Side-chain changes in a nanobody against a bacterial cupin

The target is a bacterial cupin type-2 domain-containing protein.

Target sequence: MEPVNIENLKQFSKEGFRPNIIYMGTRFKIPLICMEDGQFIPPHPSAAGIFYVVEGTAEFTIVGEVKEVGAGSIVIASHGTERGIKAKGRLVVIAFHIT

Its site is a patch of strands and loops, approached by a 120-residue nanobody (VHH).

Starting design: EVQLAESGGGLVEPGGSLRLSCAASGRNLSNYDRGWGRQAPGKQRELVATIYSDGRTYYVDSVKGRFTISRDNAKNTVYLQMNSLKPEDTAVYYCNAYLIIDDIALGPSWGQGTQVTVSS

This is the structural model for those sequences.
Amino acid sequence: MEPVNIENLKQFSKEGFRPNIIYMGTRFKIPLICMEDGQFIPPHPSAAGIFYVVEGTAEFTIVGEVKEVGAGSIVIASHGTERGIKAKGRLVVIAFHIT
Amino acid sequence: EVQLAESGGGLVEPGGSLRLSCAASGRNLSNYDRGWGRQAPGKQRELVATIYSDGRTYYVDSVKGRFTISRDNAKNTVYLQMNSLKPEDTAVYYCNAYLIIDDIALGPSWGQGTQVTVSS
């Protein structure tokens, strides 16, 4: 597989975000999540997820607890746990969903 | 194209109640997660409540026990029953819709908003 540079894949929209999909496979998925200030994903259950904050500040809601994290942070949600994200300023998160 | 239209906002005294509606058109949203956000002057838009496609609900702490979200899939509509309203609930209320496919969230789509004002 060819290496991917995420700087070329950053993509923002004020009307609603659509993640750029770096990889979609049977064992794991890698969306690149780019959010404008104030955009959010409500808490929802999903596959096990590893989230790396590339740029900006995020409010993660994990099982009802809110945690604010900045660039360089890793957030982990176990399979089936509810997780949500809110952007504080412009936010870039790379996610690894383990299926 | 999905379009969302809120209604039911207005002026109400503290302790009063309002019921907001959000009708969707352009697509049947029965398999979408639906919800409400709000934005007070000078503040970021914040999550208020979500009703998932399977019927489960989520509320932010500031509205738990006072607000109830519900959906009527036959009418492609979601509702927010707001009781025991406080001045702090004053905001423009926006409904939204998200689709979660294969663990990836798409959206939100937002309505145009309806004003709720709680004042004495």

Numbering is sequential along each chain, not by an antibody scheme. The target's site includes the stretch from Phe40 to Ala47, nonpolar Phe17, Pro19 and Ile21, and charged Lys29 and Glu82. The binder meets it with its CDR2 and CDR3 loops and part of its framework. Structures and outcomes alike are computed, not measured, with each effect drawn from comparing predicted interfaces. Every trial changes binder residues in the incumbent, the best design so far.

1. Q: What is the expected binding outcome of changing Tyr98 to His and Asp102 to Glu? A: Probably diminished binding. In the incumbent's CDR3, Tyr98 hydrogen-bonds to the backbone of target Phe40 and rests against target Ile41 and Pro42, while the Asp102 backbone bonds to target Lys29. The variant has no reliable pose, and neither change can be blamed alone.

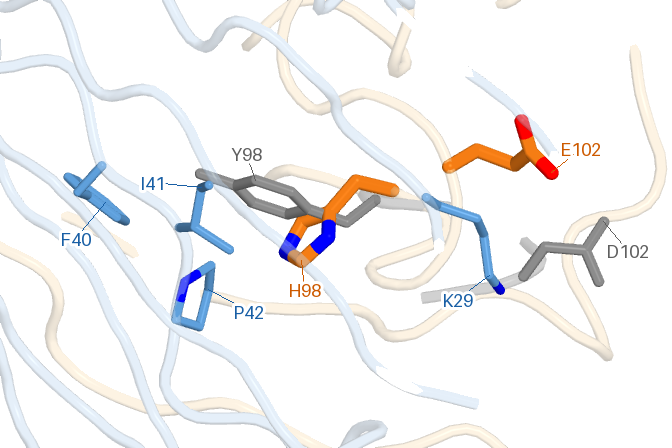
Tyr98 to His and Asp102 to Glu are overlaid on the earlier pose, with old side chains gray, new ones orange and target Lys29, Phe40, Ile41 and Pro42 blue. Dashes in these pictures mark polar contacts in a single prediction; a bond that most other predictions lack is treated as absent in the text.

2. Q: Is changing Thr50 to Val and Asp103 to Glu expected to increase affinity? A: No; a decrease is expected. Binder Thr50, in CDR2, touches target Pro42. Asp103, in CDR3, forms a salt bridge with target Lys29 and hydrogen bonds with target Ser46 and the Ala47 backbone. Glutamate keeps the charge but may be too long for this network, though the paired change and an uncertain pose leave the cause open.

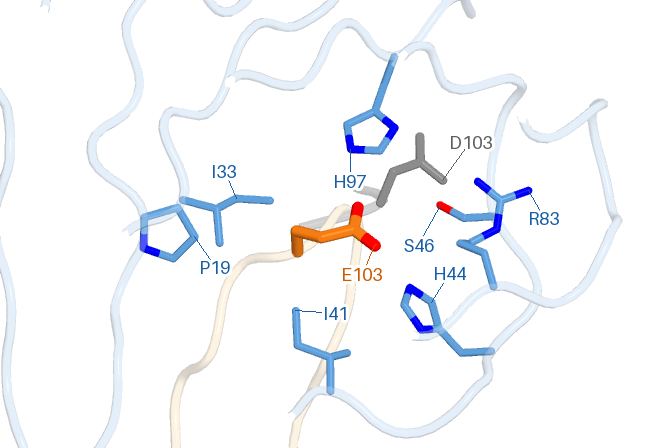
Asp103 to Glu is overlaid on the earlier pose, near target His44, Ser46 and His97.

3. Q: Will changing Asp103 to Phe and Gly107 to Tyr let the binder engage the target more strongly? A: No, less strongly, by prediction. Phenylalanine cannot supply Asp103's polar side-chain bonds, and tyrosine adds bulk where CDR3's Gly107 bonds backbone to backbone with target Phe17. Either could hurt, but no dependable pose shows the new contacts.

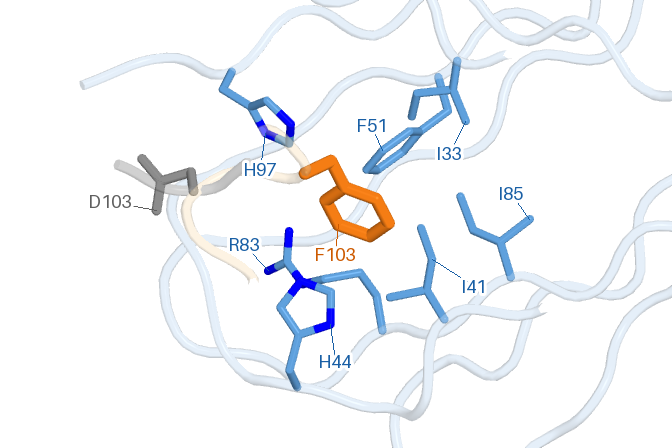
Asp103 to Phe is overlaid on the earlier pose, near target Ile41, His44 and His97.

4. Q: Would a variant with Thr50 to Val and Arg56 to Ile be preferred over the incumbent? A: No, the incumbent is predicted to bind better. Its Arg56, in CDR2, lies against target Pro45 and forms a salt bridge with target Glu82. Isoleucine removes that charge, while valine removes a hydroxyl beside target Pro42. Either loss may matter, and the variant's placement is uncertain.

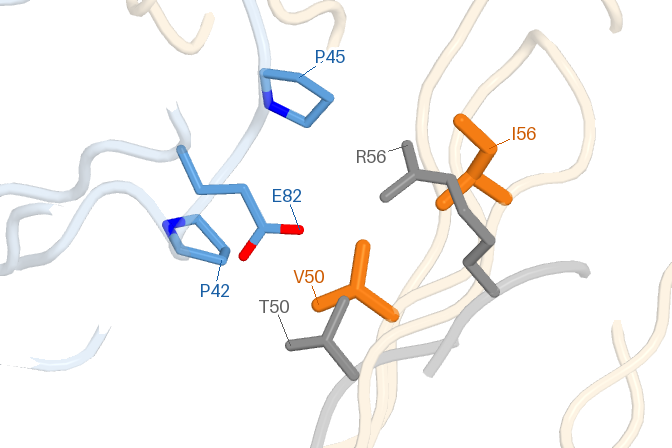
Thr50 to Val and Arg56 to Ile appear with target Pro42, Pro45 and Glu82.

5. Q: With Ile104 to Asn and Pro108 to Ala, does the binder become less sticky toward the target? A: Yes, it is predicted to be less sticky. In CDR3, Ile104 meets target Pro19 and Ile21, and Pro108 meets target Phe17. One polar and one smaller replacement plausibly cover this greasy surface less well, although no trustworthy pose confirms it.

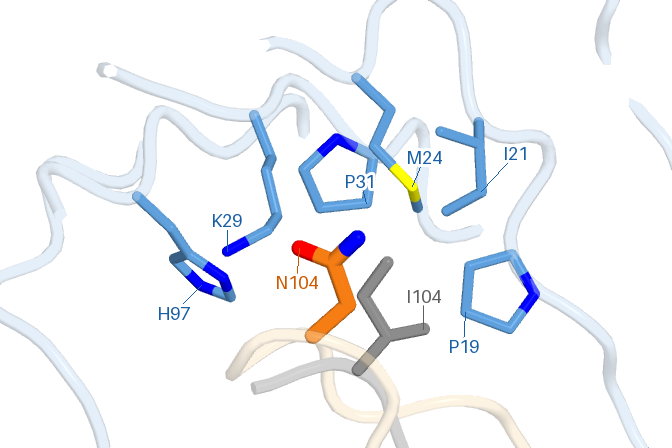
Ile104 to Asn appears with target Pro19, Ile21, Met24 and Pro31.

6. Q: How does Tyr98 to Asp look for binding? A: Poor; predicted binding deteriorates, and the starting design remains the incumbent. The variant cannot be placed with confidence, but a short, charged side chain seems a poor substitute for a ring against nonpolar target Ile41 and Pro42.

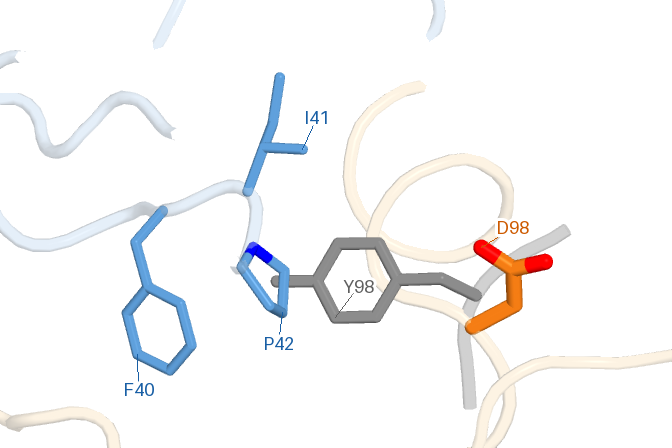
Tyr98 to Asp is overlaid on the earlier pose, near target Phe40, Ile41 and Pro42.

7. Q: What is the expected binding outcome of changing Ala105 to Pro and Gly107 to Ser? A: Probably improved binding, and both CDR3 changes are carried forward. Pro105 keeps alanine's contact with target Ile41 and adds target His44. Ser107 still hydrogen-bonds to the backbone of target Phe17 and now nestles against target Gly16 and Phe17. These modest additions may fill space, and proline may stiffen the loop, but their contributions cannot be separated.

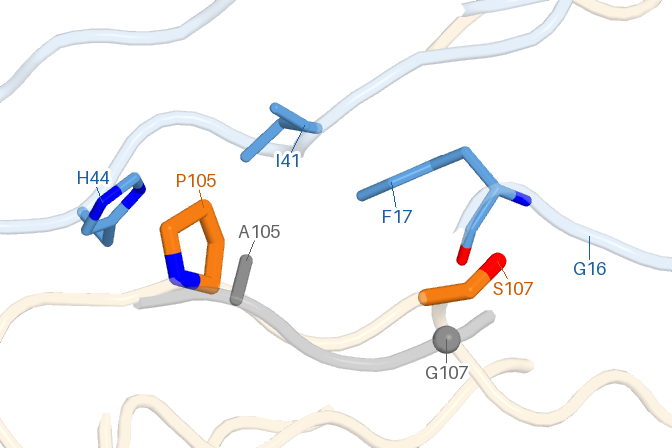
Ala105 to Pro and Gly107 to Ser appear with target Gly16, Phe17, Ile41 and His44.

8. Q: Is Asp33 to His expected to increase affinity? A: Yes, a large increase is expected, and His33 joins the incumbent. Asp33, in CDR1, has no consistent target contact, and histidine only grazes target His44 and Pro45. Elsewhere, binder Tyr58 gains contact with target Gly64. These contacts hardly explain so large a gain; removing a negative charge near the interface may contribute.

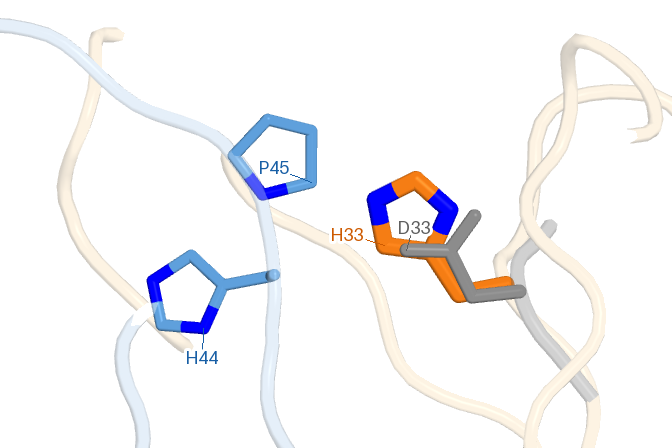
Asp33 to His appears with target His44 and Pro45.

9. Q: Will changing His33 to Tyr and Asp102 to Trp let the binder engage the target more strongly? A: No, far less strongly, as modelled. Tyr33 presses against target His44 and Pro45, and Trp102 lies on target Met24 and Lys29 but lacks the earlier backbone bond to that lysine. Binder Tyr52 loses target His44, and binder Ile104 loses target Met24. The larger rings may gain their contacts by displacing useful neighbours.

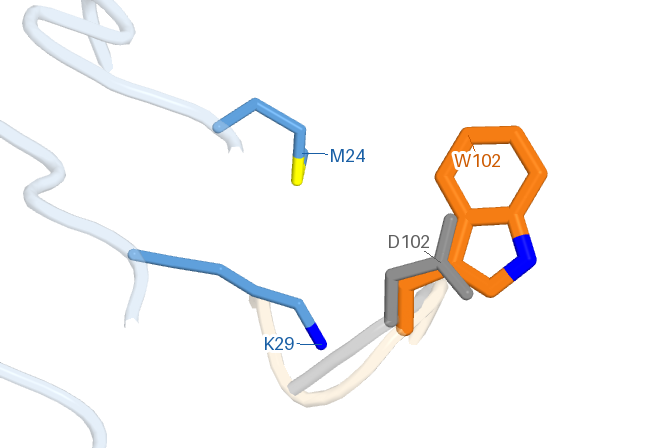
Asp102 to Trp appears with target Met24 and Lys29.

10. Q: Would the Tyr52 to Glu variant be preferred over the incumbent? A: No, the incumbent is predicted to bind far better. Its Tyr52, in CDR2, hydrogen-bonds to the backbone of target Pro43 and spans target Pro43, His44, Pro45 and Glu82. Glutamate keeps only the Pro45 packing and brings like charge close to target Glu82, which loses its salt bridge with binder Arg56. Lost coverage and repulsion probably outweigh the contacts gained by binder Tyr58 and Pro105.

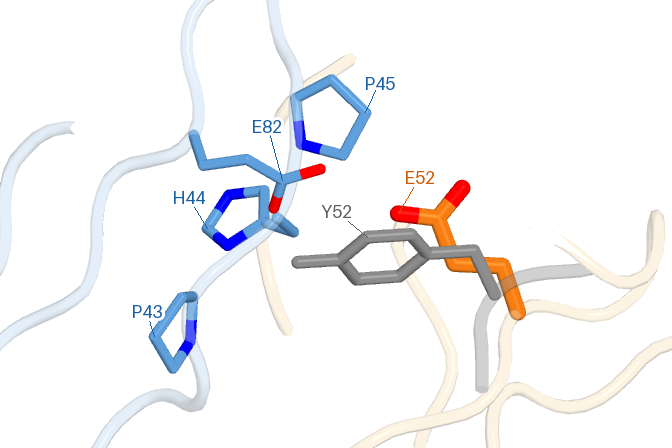
Tyr52 to Glu appears with target Pro43, His44, Pro45 and Glu82.

11. Q: With Tyr52 to Glu and Leu106 to Phe, does the binder become less sticky? A: Yes, far less sticky, by prediction. Binder Glu52 again touches target Pro45 and sits near the negative target Glu82. CDR3 position 106 only brushes target Phe17 with either side chain, while binder Tyr58, Tyr98 and Pro108 each lose a contact. Given trial 10, Glu52 is probably enough to explain the drop.

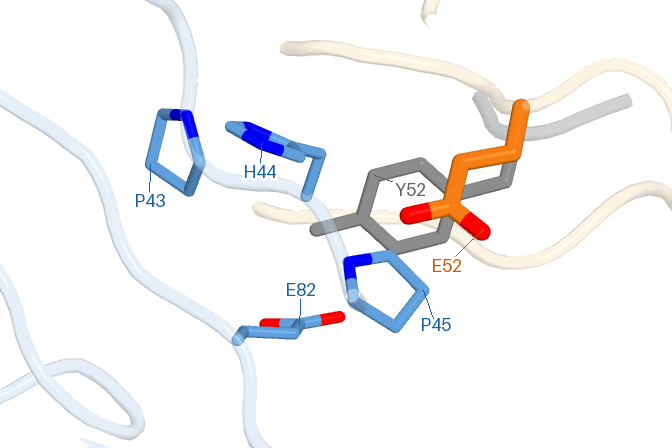
Tyr52 to Glu is drawn beside target Pro43, His44, Pro45 and Glu82.

12. Q: How does Asp102 to Ser look for binding? A: Unremarkable, with predicted binding about the same, so the incumbent keeps Asp102. Both residues hydrogen-bond to target Lys29 through their backbone, which suggests that the side-chain charge is dispensable here.

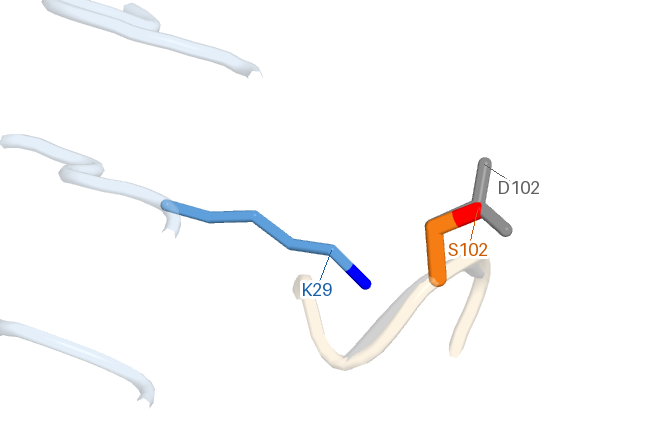
Asp102 to Ser appears with target Lys29.

13. Q: What is the expected binding outcome of Tyr52 to Val? A: Probably greatly diminished binding. The binder adopts a different pose, with Val52 touching only target Pro42 in place of tyrosine's hydrogen bond and broad packing. Valine is uncharged, so losing tyrosine appears costly even without repulsion.

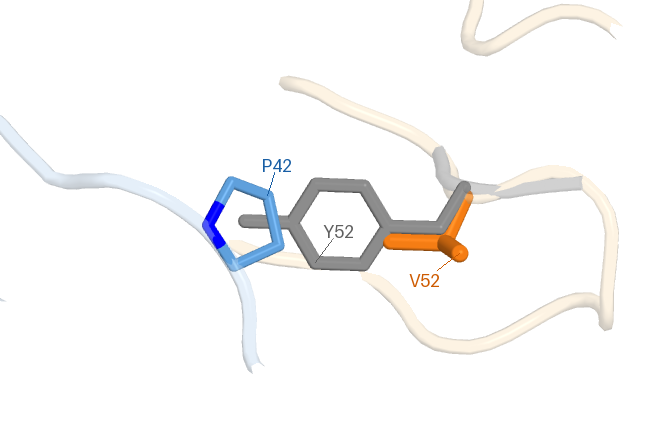
Tyr52 to Val appears with target Pro42, with the old binder overlaid on the new pose.

14. Q: Is Pro108 to Asn expected to increase affinity? A: No; a large decrease is expected. Asparagine trades proline's packing against target Phe17 and Pro42 for a hydrogen bond to the backbone of target Phe40. Binder Pro105 gains target Phe17, but binder Ile104 loses target Pro19, and binder Ser107 loses both target Gly16 and its bond to Phe17. Proline's rigid ring may hold this part of CDR3 in place.

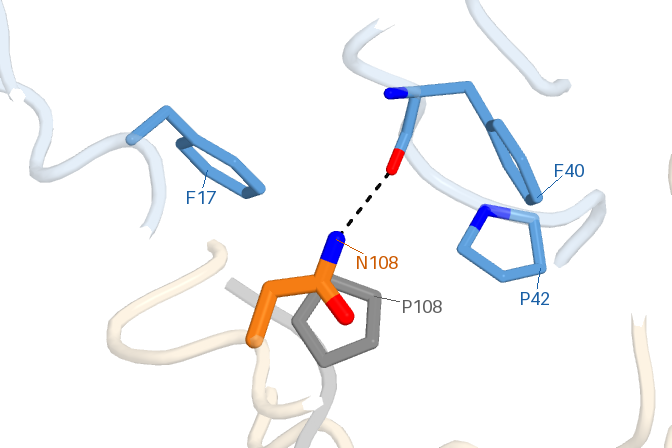
Pro108 to Asn appears with target Phe17, Phe40 and Pro42.

15. Q: Will changing Tyr58 to Ser and Ser107 to Tyr let the binder engage the target more strongly? A: No, far weaker engagement is predicted. Tyr58, in CDR2, covers target Pro43 and Gly64, while binder Ser107 fits against target Gly16 and Phe17. Shrinking one may leave a gap and enlarging the other may crowd the loop, but there is no reliable pose to check either idea.

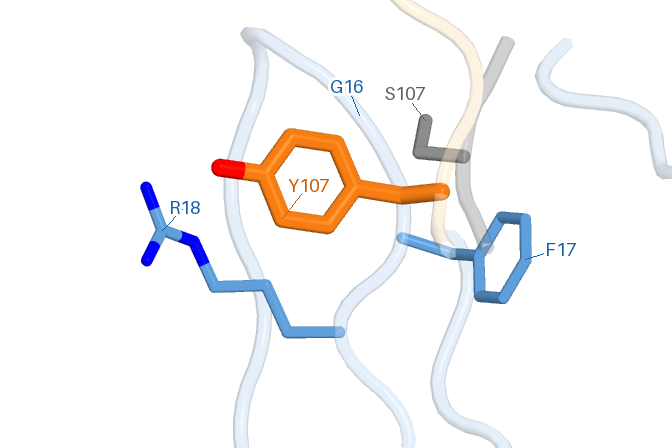
Ser107 to Tyr appears with target Gly16, Phe17 and Arg18.

16. Q: Would the Tyr98 to Phe variant be preferred over the incumbent? A: Yes, it is predicted to bind better and becomes the incumbent. Before the change, Tyr98 touches target Pro42, and its hydrogen bond has shifted to the backbone of target Pro43. Phenylalanine gives up that bond, keeps Pro42 and adds target His44, which binder Pro105 also regains. The ring seems to matter more than the hydroxyl.

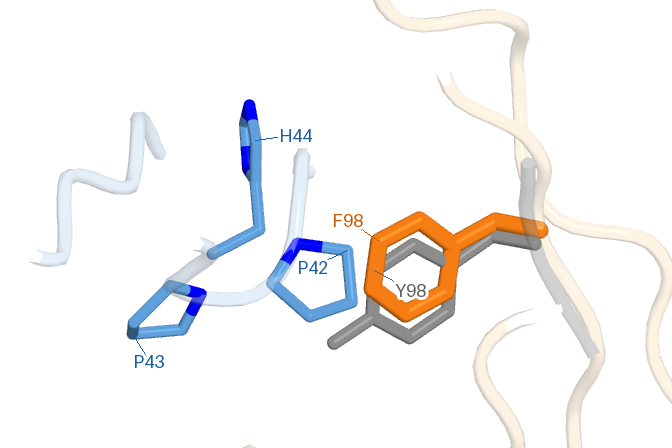
Tyr98 to Phe appears with target Pro42, Pro43 and His44.

17. Q: With Tyr52 to Val made in this incumbent, does the binder become less sticky? A: Yes, it is predicted to be far less sticky, and Tyr52 stays. No dependable pose emerges, but valine presumably cannot replace tyrosine's hydrogen bond or its reach across target Pro43, His44, Pro45 and Glu82.

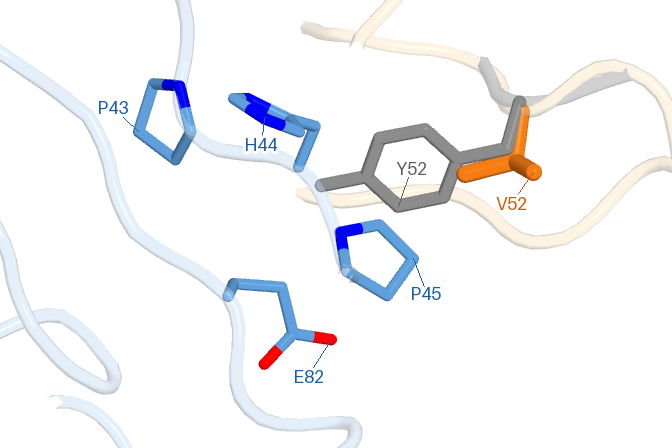
Tyr52 to Val is overlaid on the earlier pose, near target Pro43, His44, Pro45 and Glu82.

The best design overall comes from trial 16 and carries Asp33 to His, Tyr98 to Phe, Ala105 to Pro and Gly107 to Ser. It is predicted to bind far better than the start, with a confidently modelled interface.

Final design: EVQLAESGGGLVEPGGSLRLSCAASGRNLSNYHRGWGRQAPGKQRELVATIYSDGRTYYVDSVKGRFTISRDNAKNTVYLQMNSLKPEDTAVYYCNAFLIIDDIPLSPSWGQGTQVTVSS

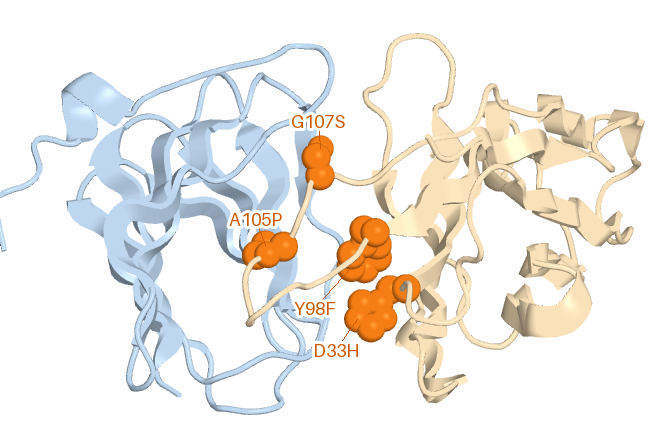
The final complex shows the target in pale blue and the binder in pale orange, with side chains that differ from the start as orange spheres.

What does this target want from a binder? Along target Pro42 to Pro45, the predictions favor aromatic rings: tyrosine at binder position 52, phenylalanine at 98 and, at the fringe, histidine at 33. Binder Tyr58 also lies here, though it is never changed alone. Beside target Phe17 they favor binder Pro108, with Pro105 and Ser107 supported as a pair.

The predictions also favor keeping binder Asp103 bonded to target Lys29, Ser46 and Ala47, and nonpolar binder Ile104 against target Pro19, Ile21, Met24 and Pro31, although that evidence comes from double changes. Framework Arg45, Leu47 and Trp110 cover target Phe40 but are untested. Binder position 102 tolerates serine.

The predictions argue against acidic side chains at binder positions 33, 52 and 98, valine at 52 and asparagine at 108. Less certainly, they disfavor tyrosine at 107 and enlarging 33 and 102 together. They tend to favor modest changes that preserve neighbouring contacts over new contacts gained at those neighbours' expense.